User: What surface does this minibinder cover on its target, a pyridoxamine 5'-phosphate oxidase N-terminal domain-containing protein from Burkholderiales?

Target: MKHGLDTSQEIRQQIWKELGRASVDRHHAWRTPVLATLGCDGSPNARTVVLRKVDTNQQTLCFYTDARSTKVSELTKEPKAALTFWSGRLNWQLRVKVEISVATDGPELQALWQRVQQSASAGDYMATEAPGTERPKGFGTAQNLSGDHHFALLNAQVLQMDWLELGHGAHRRARLSANTWQWLVP

Starting binder: DEELLREVLETIRETYDLLGQGKPHEASDILQKFMHAGQDTFSDEIMERLEALFRIAEDAVDEEDAQ

Modelled complex:
Amino acid sequence: MKHGLDTSQEIRQQIWKELGRASVDRHHAWRTPVLATLGCDGSPNARTVVLRKVDTNQQTLCFYTDARSTKVSELTKEPKAALTFWSGRLNWQLRVKVEISVATDGPELQALWQRVQQSASAGDYMATEAPGTERPKGFGTAQNLSGDHHFALLNAQVLQMDWLELGHGAHRRARLSANTWQWLVP
Amino acid sequence: DEELLREVLETIRETYDLLGQGKPHEASDILQKFMHAGQDTFSDEIMERLEALFRIAEDAVDEEDAQ
């Protein structure tokens, strides 16, 4: 098999396989996609997020965040968002339309927080100041930790994907949802 | 600590055993589940070892699927 994947079913299966791989392999290029949201001023905002969990059956992607971050307020107001993944190994761009819910409590979040609070990154969610807070010039980077945590989950329901494969002279492109596949001009 | 290291080593051994038996999908699945369960608590050193083995298992999966 050249390119390795010829049918829509094979490509769809590989997409979800690679997303699952990225959720545990920190060196996978799809571990750190870009999340685009609608800003409060009506213009788009975007930043890198870390893919933490993939549910192929429910077609959901999960990310950790600080509940006080601007992306949380933006998603609370407008839950539709976009993710962009790129892999130089696969020569694949994946653009994903999502609807994101933010969870700040509940049994799933509590279970995850219990594990995360024992990690080196726990302080990221316990700082007394929110990410992006202005700081005086010359102030150190040491965290001032509170007794509270601001850990939140972003649960992204996949609505549609736009898959692009760059080839040597021949590209392939398709739009897909849970049960649809449409080949597109690259 | 000591119990964690034992579990890590057992999982590595089981993964290699399954790869040697020509069962790359089972090897990848077991390793992926273990890494997912521990990714928030394992040290960077442990994760690097597991990730290296995971790439080997994933290559074997892709080779099998391509046939």
């Amino acid at each position: 098999m050249k390119h390795g994947l010829d049918t829509s079913q094979e490509i769809r299966q590989q997409i979800w396989k690679e997303l699952g791989r990225a959720s545990v392999d920190r060196h996978h290029a799809w571990r750190t996609p870009v999340l685009a949201t609608l800003g409060c001023d009506g213009s788009p905002n975007a930043r890198t997020v870390v893919l933490r969990k993939v549910d192929t059956n429910q077609q959901t992607l999960c990310f950790y965040t600080d509940a006080r971050s601007t992306k949380v307020s933006e998603l609370t107001k407008e839950p539709k968002a976009a993710l962009t993944f790129w892999s130089g190994r696969l020569n694949w761009q994946l653009r994903v339309k999502v609807e994101i819910s933010v969870a700040t409590d509940g049994p799933e979040l509590q279970a995850l927080w219990q594990r995360v609070q024992q990690s080196a990154s726990a302080g990221d969610y316990m700082a007394t100041e929110a990410p992006g807070t202005e700081r005086p010039k010359g102030f150190g980077t040491a965290q001032n930790l509170s007794g509270d945590h601001h850990f939140a989950l972003l649960n992204a329901q996949v609505l549609q994907m736009d898959w692009l494969e760059l080839g040597h002279g021949a590209h392939r492109r398709a739009r897909l949802s849970a049960n649809t596949w449409q080949w597109l001009v690259p | 600590d000591e119990e964690l290291l034992r579990e890590v080593l057992e999982t590595i051994r089981e993964t290699y055993d399954l790869l040697g038996q020509g069962k790359p999908h089972e090897a990848s699945d077991i390793l992926q589940k273990f890494m997912h369960a521990g990714q928030d608590t394992f040290s960077d050193e442990i994760m690097e070892r597991l990730e290296a083995l995971f790439r080997i298992a994933e290559d074997a999966v892709d080779e099998e699927d391509a046939q």

Expert: It covers a largely basic patch. A target helix presents K17, R21 and the hydrophobic V24, followed by a loop bearing D25 and R26. Nearby lie R31, strand residues R52 and Y64, and R115 and V116 on another helix. All structures and binding effects here are computed, not measured.

User: Binder D65, in helix 3, forms a salt bridge with target K17. What does D65A do?

Expert: Predicted binding is much weaker, and the variant has no reliable pose. Alanine cannot pair with lysine, so that bridge probably helps anchor the end of the helix.

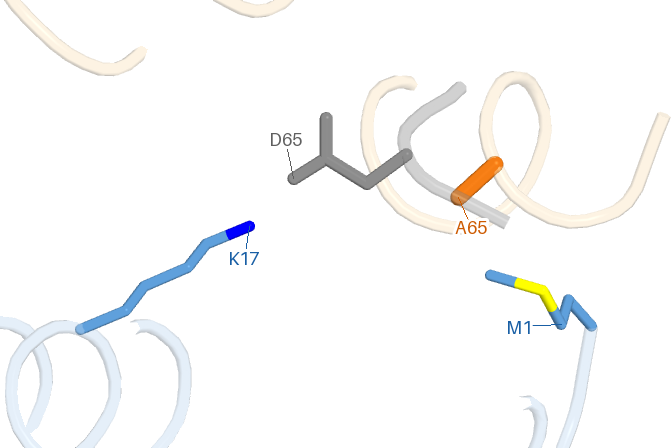
D65A near target M1 and K17, with the old side chain gray, the new one orange and target residues blue. Dashes in these pictures mark polar contacts in a single prediction; the discussion ignores those that don't recur across predictions.

User: What about Q39S, D40E and F54E together? In the binder's loop, Q39 hydrogen-bonds to target R31 and the R52 backbone, while D40 hydrogen-bonds to Y64 and rests against it and V116. Binder F54 lies against target R21 and V24.

Expert: This variant is predicted to bind far worse, with no dependable placement. Altered reach in the loop or a charge beside V24 could be responsible, but the effects cannot be separated.

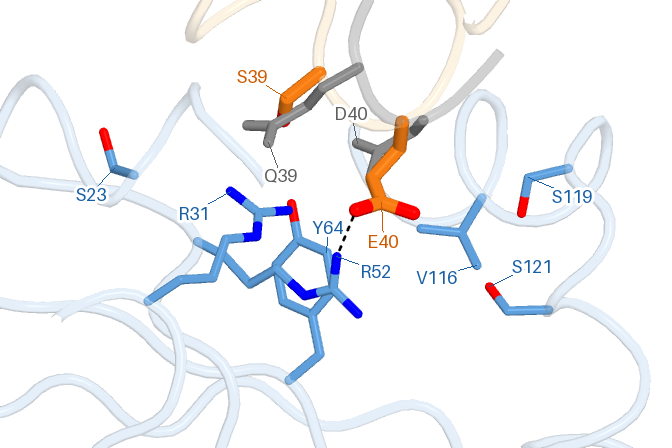
D40E and Q39S with target R31, R52, Y64 and V116.

User: Binder D44, in helix 3, pairs with target R26. How does D44V fare?

Expert: Computed binding drops sharply, and the pose becomes uncertain. The salt bridge may matter, but so may valine's branched shape, which suits helices poorly.

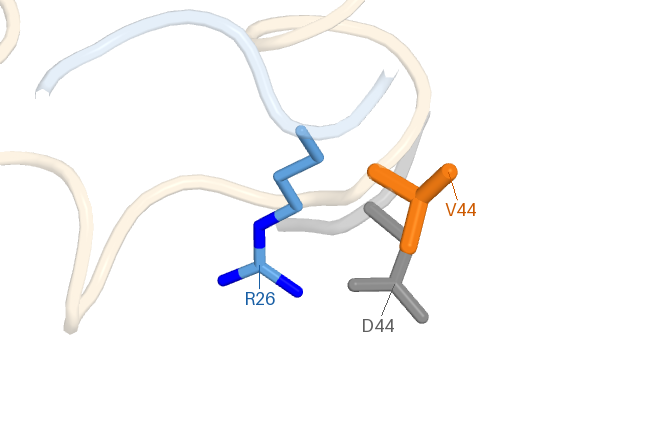
D44V beside target R26.

User: Next come D40V, E58K and A66S. Binder D40 contacts target Y64 and V116, E58 lies against R21 and pairs with its charge, and A66 has no steady partner.

Expert: Together they are predicted to destabilize the complex greatly, leaving no convincing pose. Valine cannot hydrogen-bond to Y64 and lysine could repel R21, though neither is isolated here.

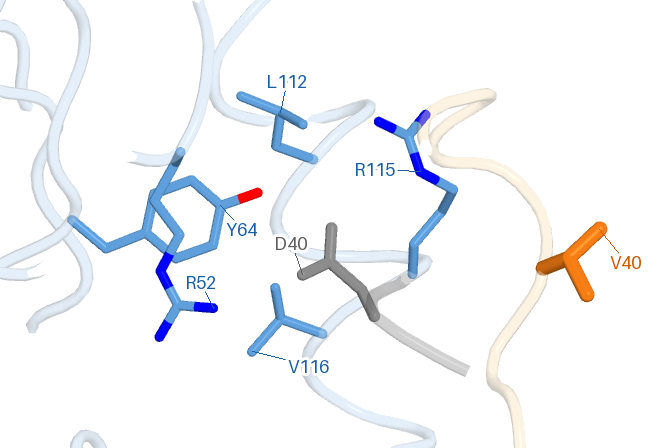
D40V overlaid on the incumbent's pose, near target Y64, R115 and V116.

User: Binder E48, in helix 3, also forms a salt bridge with target R26. What happens with E48D?

Expert: It is predicted to bind better and becomes the incumbent. Aspartate keeps the bridge, while binder E58 now sits near the like-charged target D25. A shorter side chain may hold the pair with less flexibility, but the contacts do not explain the gain.

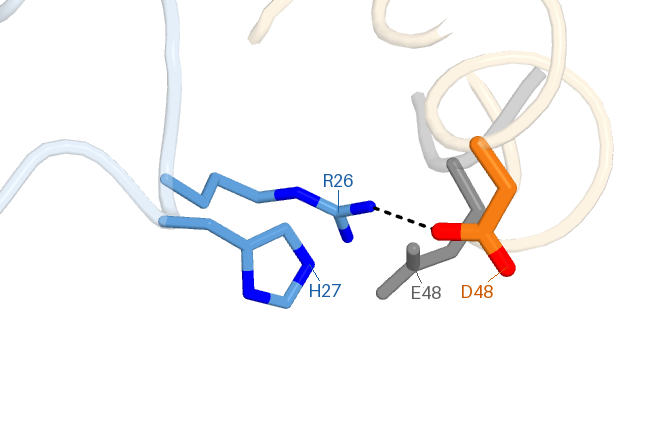
E48D with target R26 and H27.

User: And E3Q, D29S and H36A? Binder E3 and D29 have no lasting target contacts. H36, in helix 2, leans on target V24 and hydrogen-bonds to the R52 backbone.

Expert: Computed binding goes up, so all three are carried forward. Q3 and S29 remain without steady partners, and A36 only grazes V24. Less crowding at position 36 or the removal of negative charge could help, but no single change can take the credit.

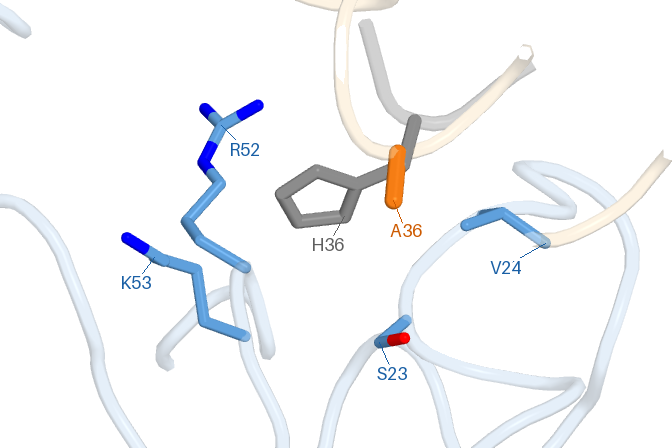
H36A near target V24, R52 and K53.

User: With binder A36 just brushing target V24, what does A36M do?

Expert: Predicted binding is weaker, so alanine stays. Methionine rests against target V24 and K53, yet the extra contact brings no benefit. Confining its flexible chain may cost more than it returns.

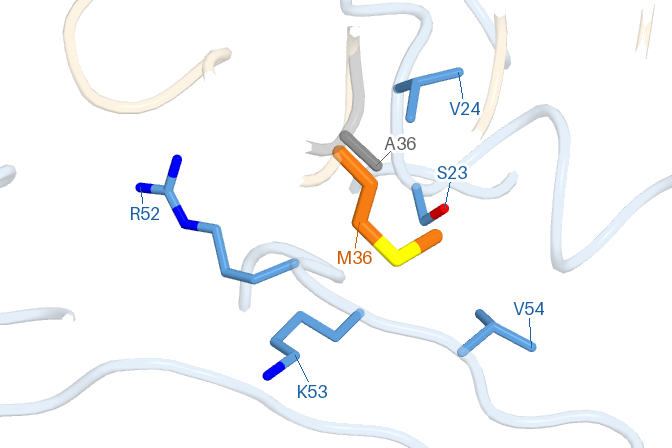
A36M with target V24, R52 and K53.

User: Binder F54, in helix 3, covers target R21 and V24. What about F54D?

Expert: The change is predicted to be strongly deleterious, and no trustworthy pose emerges. Aspartate could in principle pair with arginine, but this spot seems to need a nonpolar surface against valine and the arginine's stem. That also fits the earlier variant containing F54E.

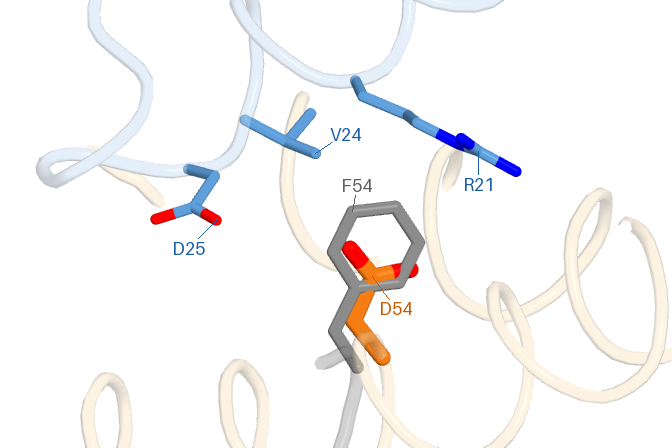
F54D near target R21, V24 and D25.

User: Binder T41, in the loop, sits against target R115. How does T41S compare?

Expert: It is predicted to be neutral, and the incumbent stands. Serine makes only glancing contact with target R115 and S119, suggesting that threonine's methyl group contributes little.

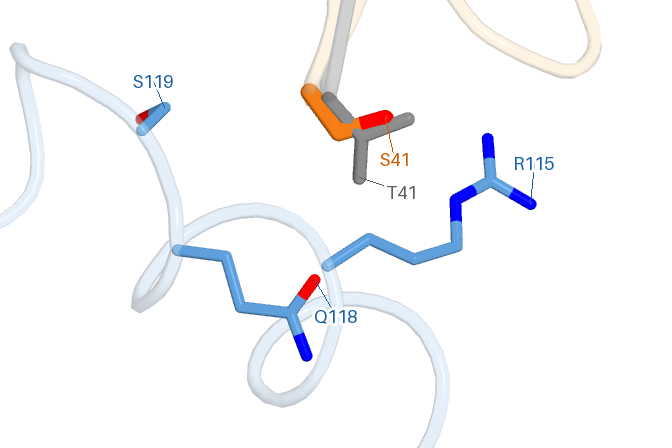
T41S with target R115, Q118 and S119.

User: Binder E58, in helix 3, lies along target R21 and forms a salt bridge with it. What does E58N do?

Expert: It is predicted to stabilize the complex, giving a new incumbent. Asparagine stays against R21 and hydrogen-bonds to it, while binder D62 gains a hydrogen bond to target Q14. A neutral amide may suit a position that has both R21 and the acidic D25 nearby.

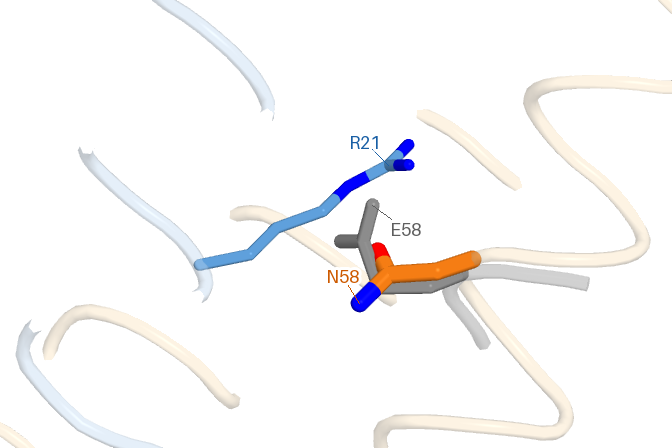
E58N beside target R21.

User: Consider Q39H, D62Q and A66L. Binder Q39 now hydrogen-bonds to target R31 and the S23 backbone. D62 pairs with K17 and R21, hydrogen-bonds to Q14 and sits near the like-charged E18. A66 skims target H3.

Expert: Computed binding falls steeply, with no well-defined pose. Neutralizing D62 removes its salt bridges, and histidine may not reproduce glutamine's hydrogen bonds, but the blame cannot be assigned.

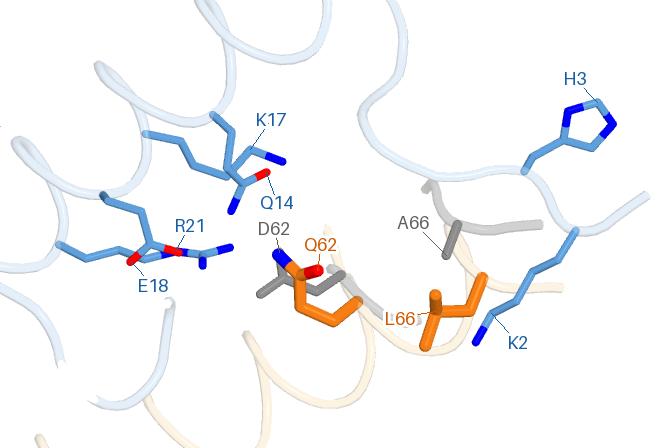
D62Q and A66L overlaid on the incumbent's pose, near target H3, Q14, K17 and R21.

User: Binder D40 hydrogen-bonds to target Y64 and nestles against R115 and V116. What about D40F alone?

Expert: It is predicted to bind much worse, and its placement is unresolved. Phenylalanine adds bulk and cannot make that hydrogen bond. Together with the variants containing D40E and D40V, this suggests a preference for a short polar side chain.

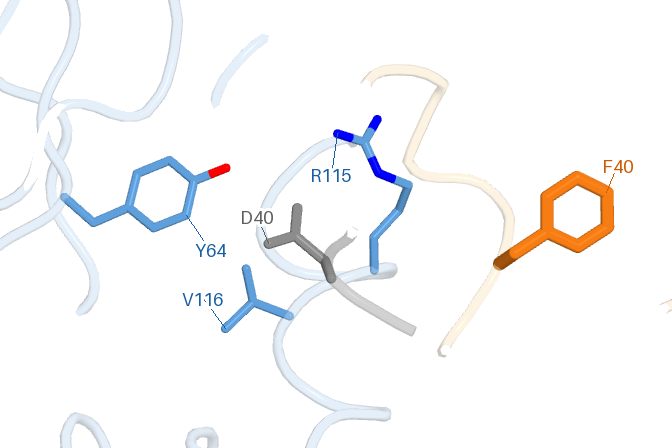
D40F overlaid on the incumbent's pose, with target Y64, R115 and V116.

User: Binder M35, in helix 2, presses against target V24. How does M35Y fare?

Expert: Predicted binding is far weaker, although tyrosine still meets V24. Binder Q32 gains contact with target G20, and the binder's A37 backbone hydrogen-bonds to R115. However, Q39 loses its bond to the target's S23 backbone, and D62 leaves Q14 and E18. The rigid ring probably shifts the binder's seating.

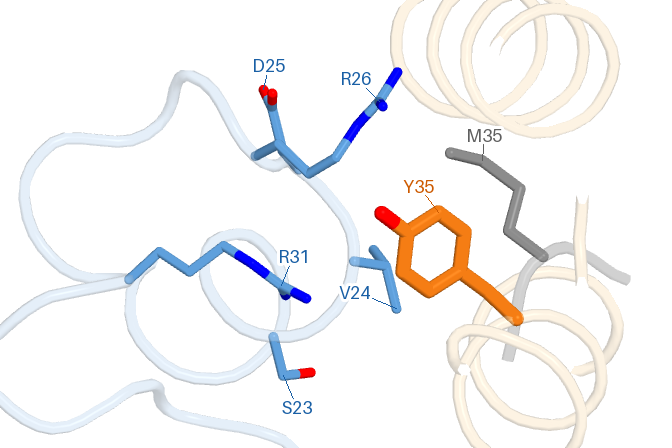
M35Y near target S23, V24 and R31.

User: Binder A66 lightly touches target H3. What does A66S do by itself?

Expert: Computed binding is essentially unchanged, so the incumbent remains. Serine has no steady partner. This suggests that A66S was not the main problem when combined with D40V and E58K.

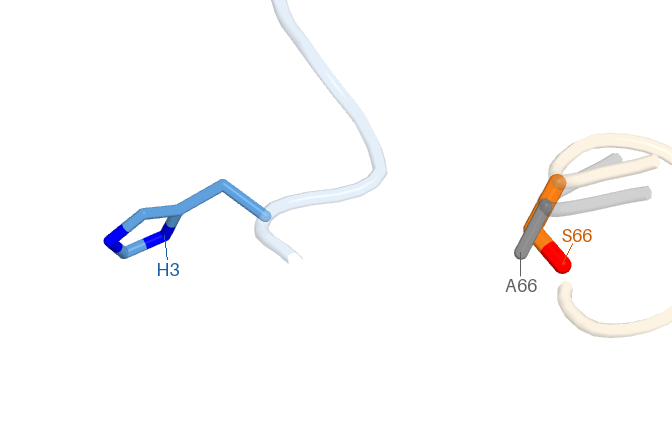
A66S near target H3.

User: What about A36F, T41S and D44A? Binder A36 grazes target V24, T41 now only brushes R115 and Q118, and D44 pairs with R26.

Expert: The combination is predicted to be neutral and is not carried forward. F36 lies against target V24, K53 and R115, with a backbone hydrogen bond to R115. S41 has no steady contact, and A44 hardly reaches R26. Binder Q39 and D40 lose their bonds to the target's S23 backbone and Y64, respectively.

Gains may be offsetting losses. The D44 bridge appears dispensable in this setting, so the D44V result may partly reflect valine itself.

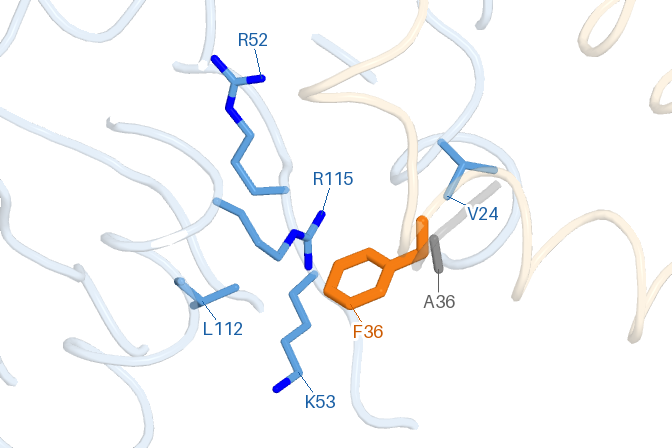
A36F with target V24, K53 and R115.

User: Which design is best overall?

Expert: The incumbent carrying E3Q, D29S, H36A, E48D and E58N. It is predicted to bind far better than the start, with a confidently modelled interface.

Final binder: DEQLLREVLETIRETYDLLGQGKPHEASSILQKFMAAGQDTFSDEIMDRLEALFRIANDAVDEEDAQ

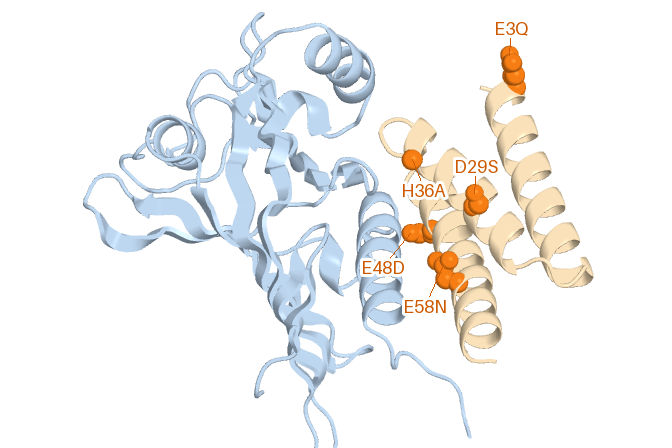
The final complex, with the target pale blue, the binder pale orange and side chains that differ from the start as orange spheres.

User: What does this target want from a binder?

Expert: The predictions favor nonpolar cover for target V24 from binder M35 and F54, surrounded by polar and acidic contacts. Binder D44, D48 and E51 meet target R26, while D62 and D65 meet K17, with D62 also reaching R21. E51 and D62 are never changed alone, so their individual worth is uncertain.

Aspartate is preferred to glutamate at binder position 48, and asparagine to glutamate at 58. In the loop, the predictions support keeping Q39 for target R31 and a short polar D40 for Y64. Alanine suffices at 36, and positions 41 and 66 tolerate serine.

They argue against an acid at 54, rings at 35 or 40, methionine at 36, valine at 44 and alanine at 65. Extra contact alone does not ensure stronger predicted binding.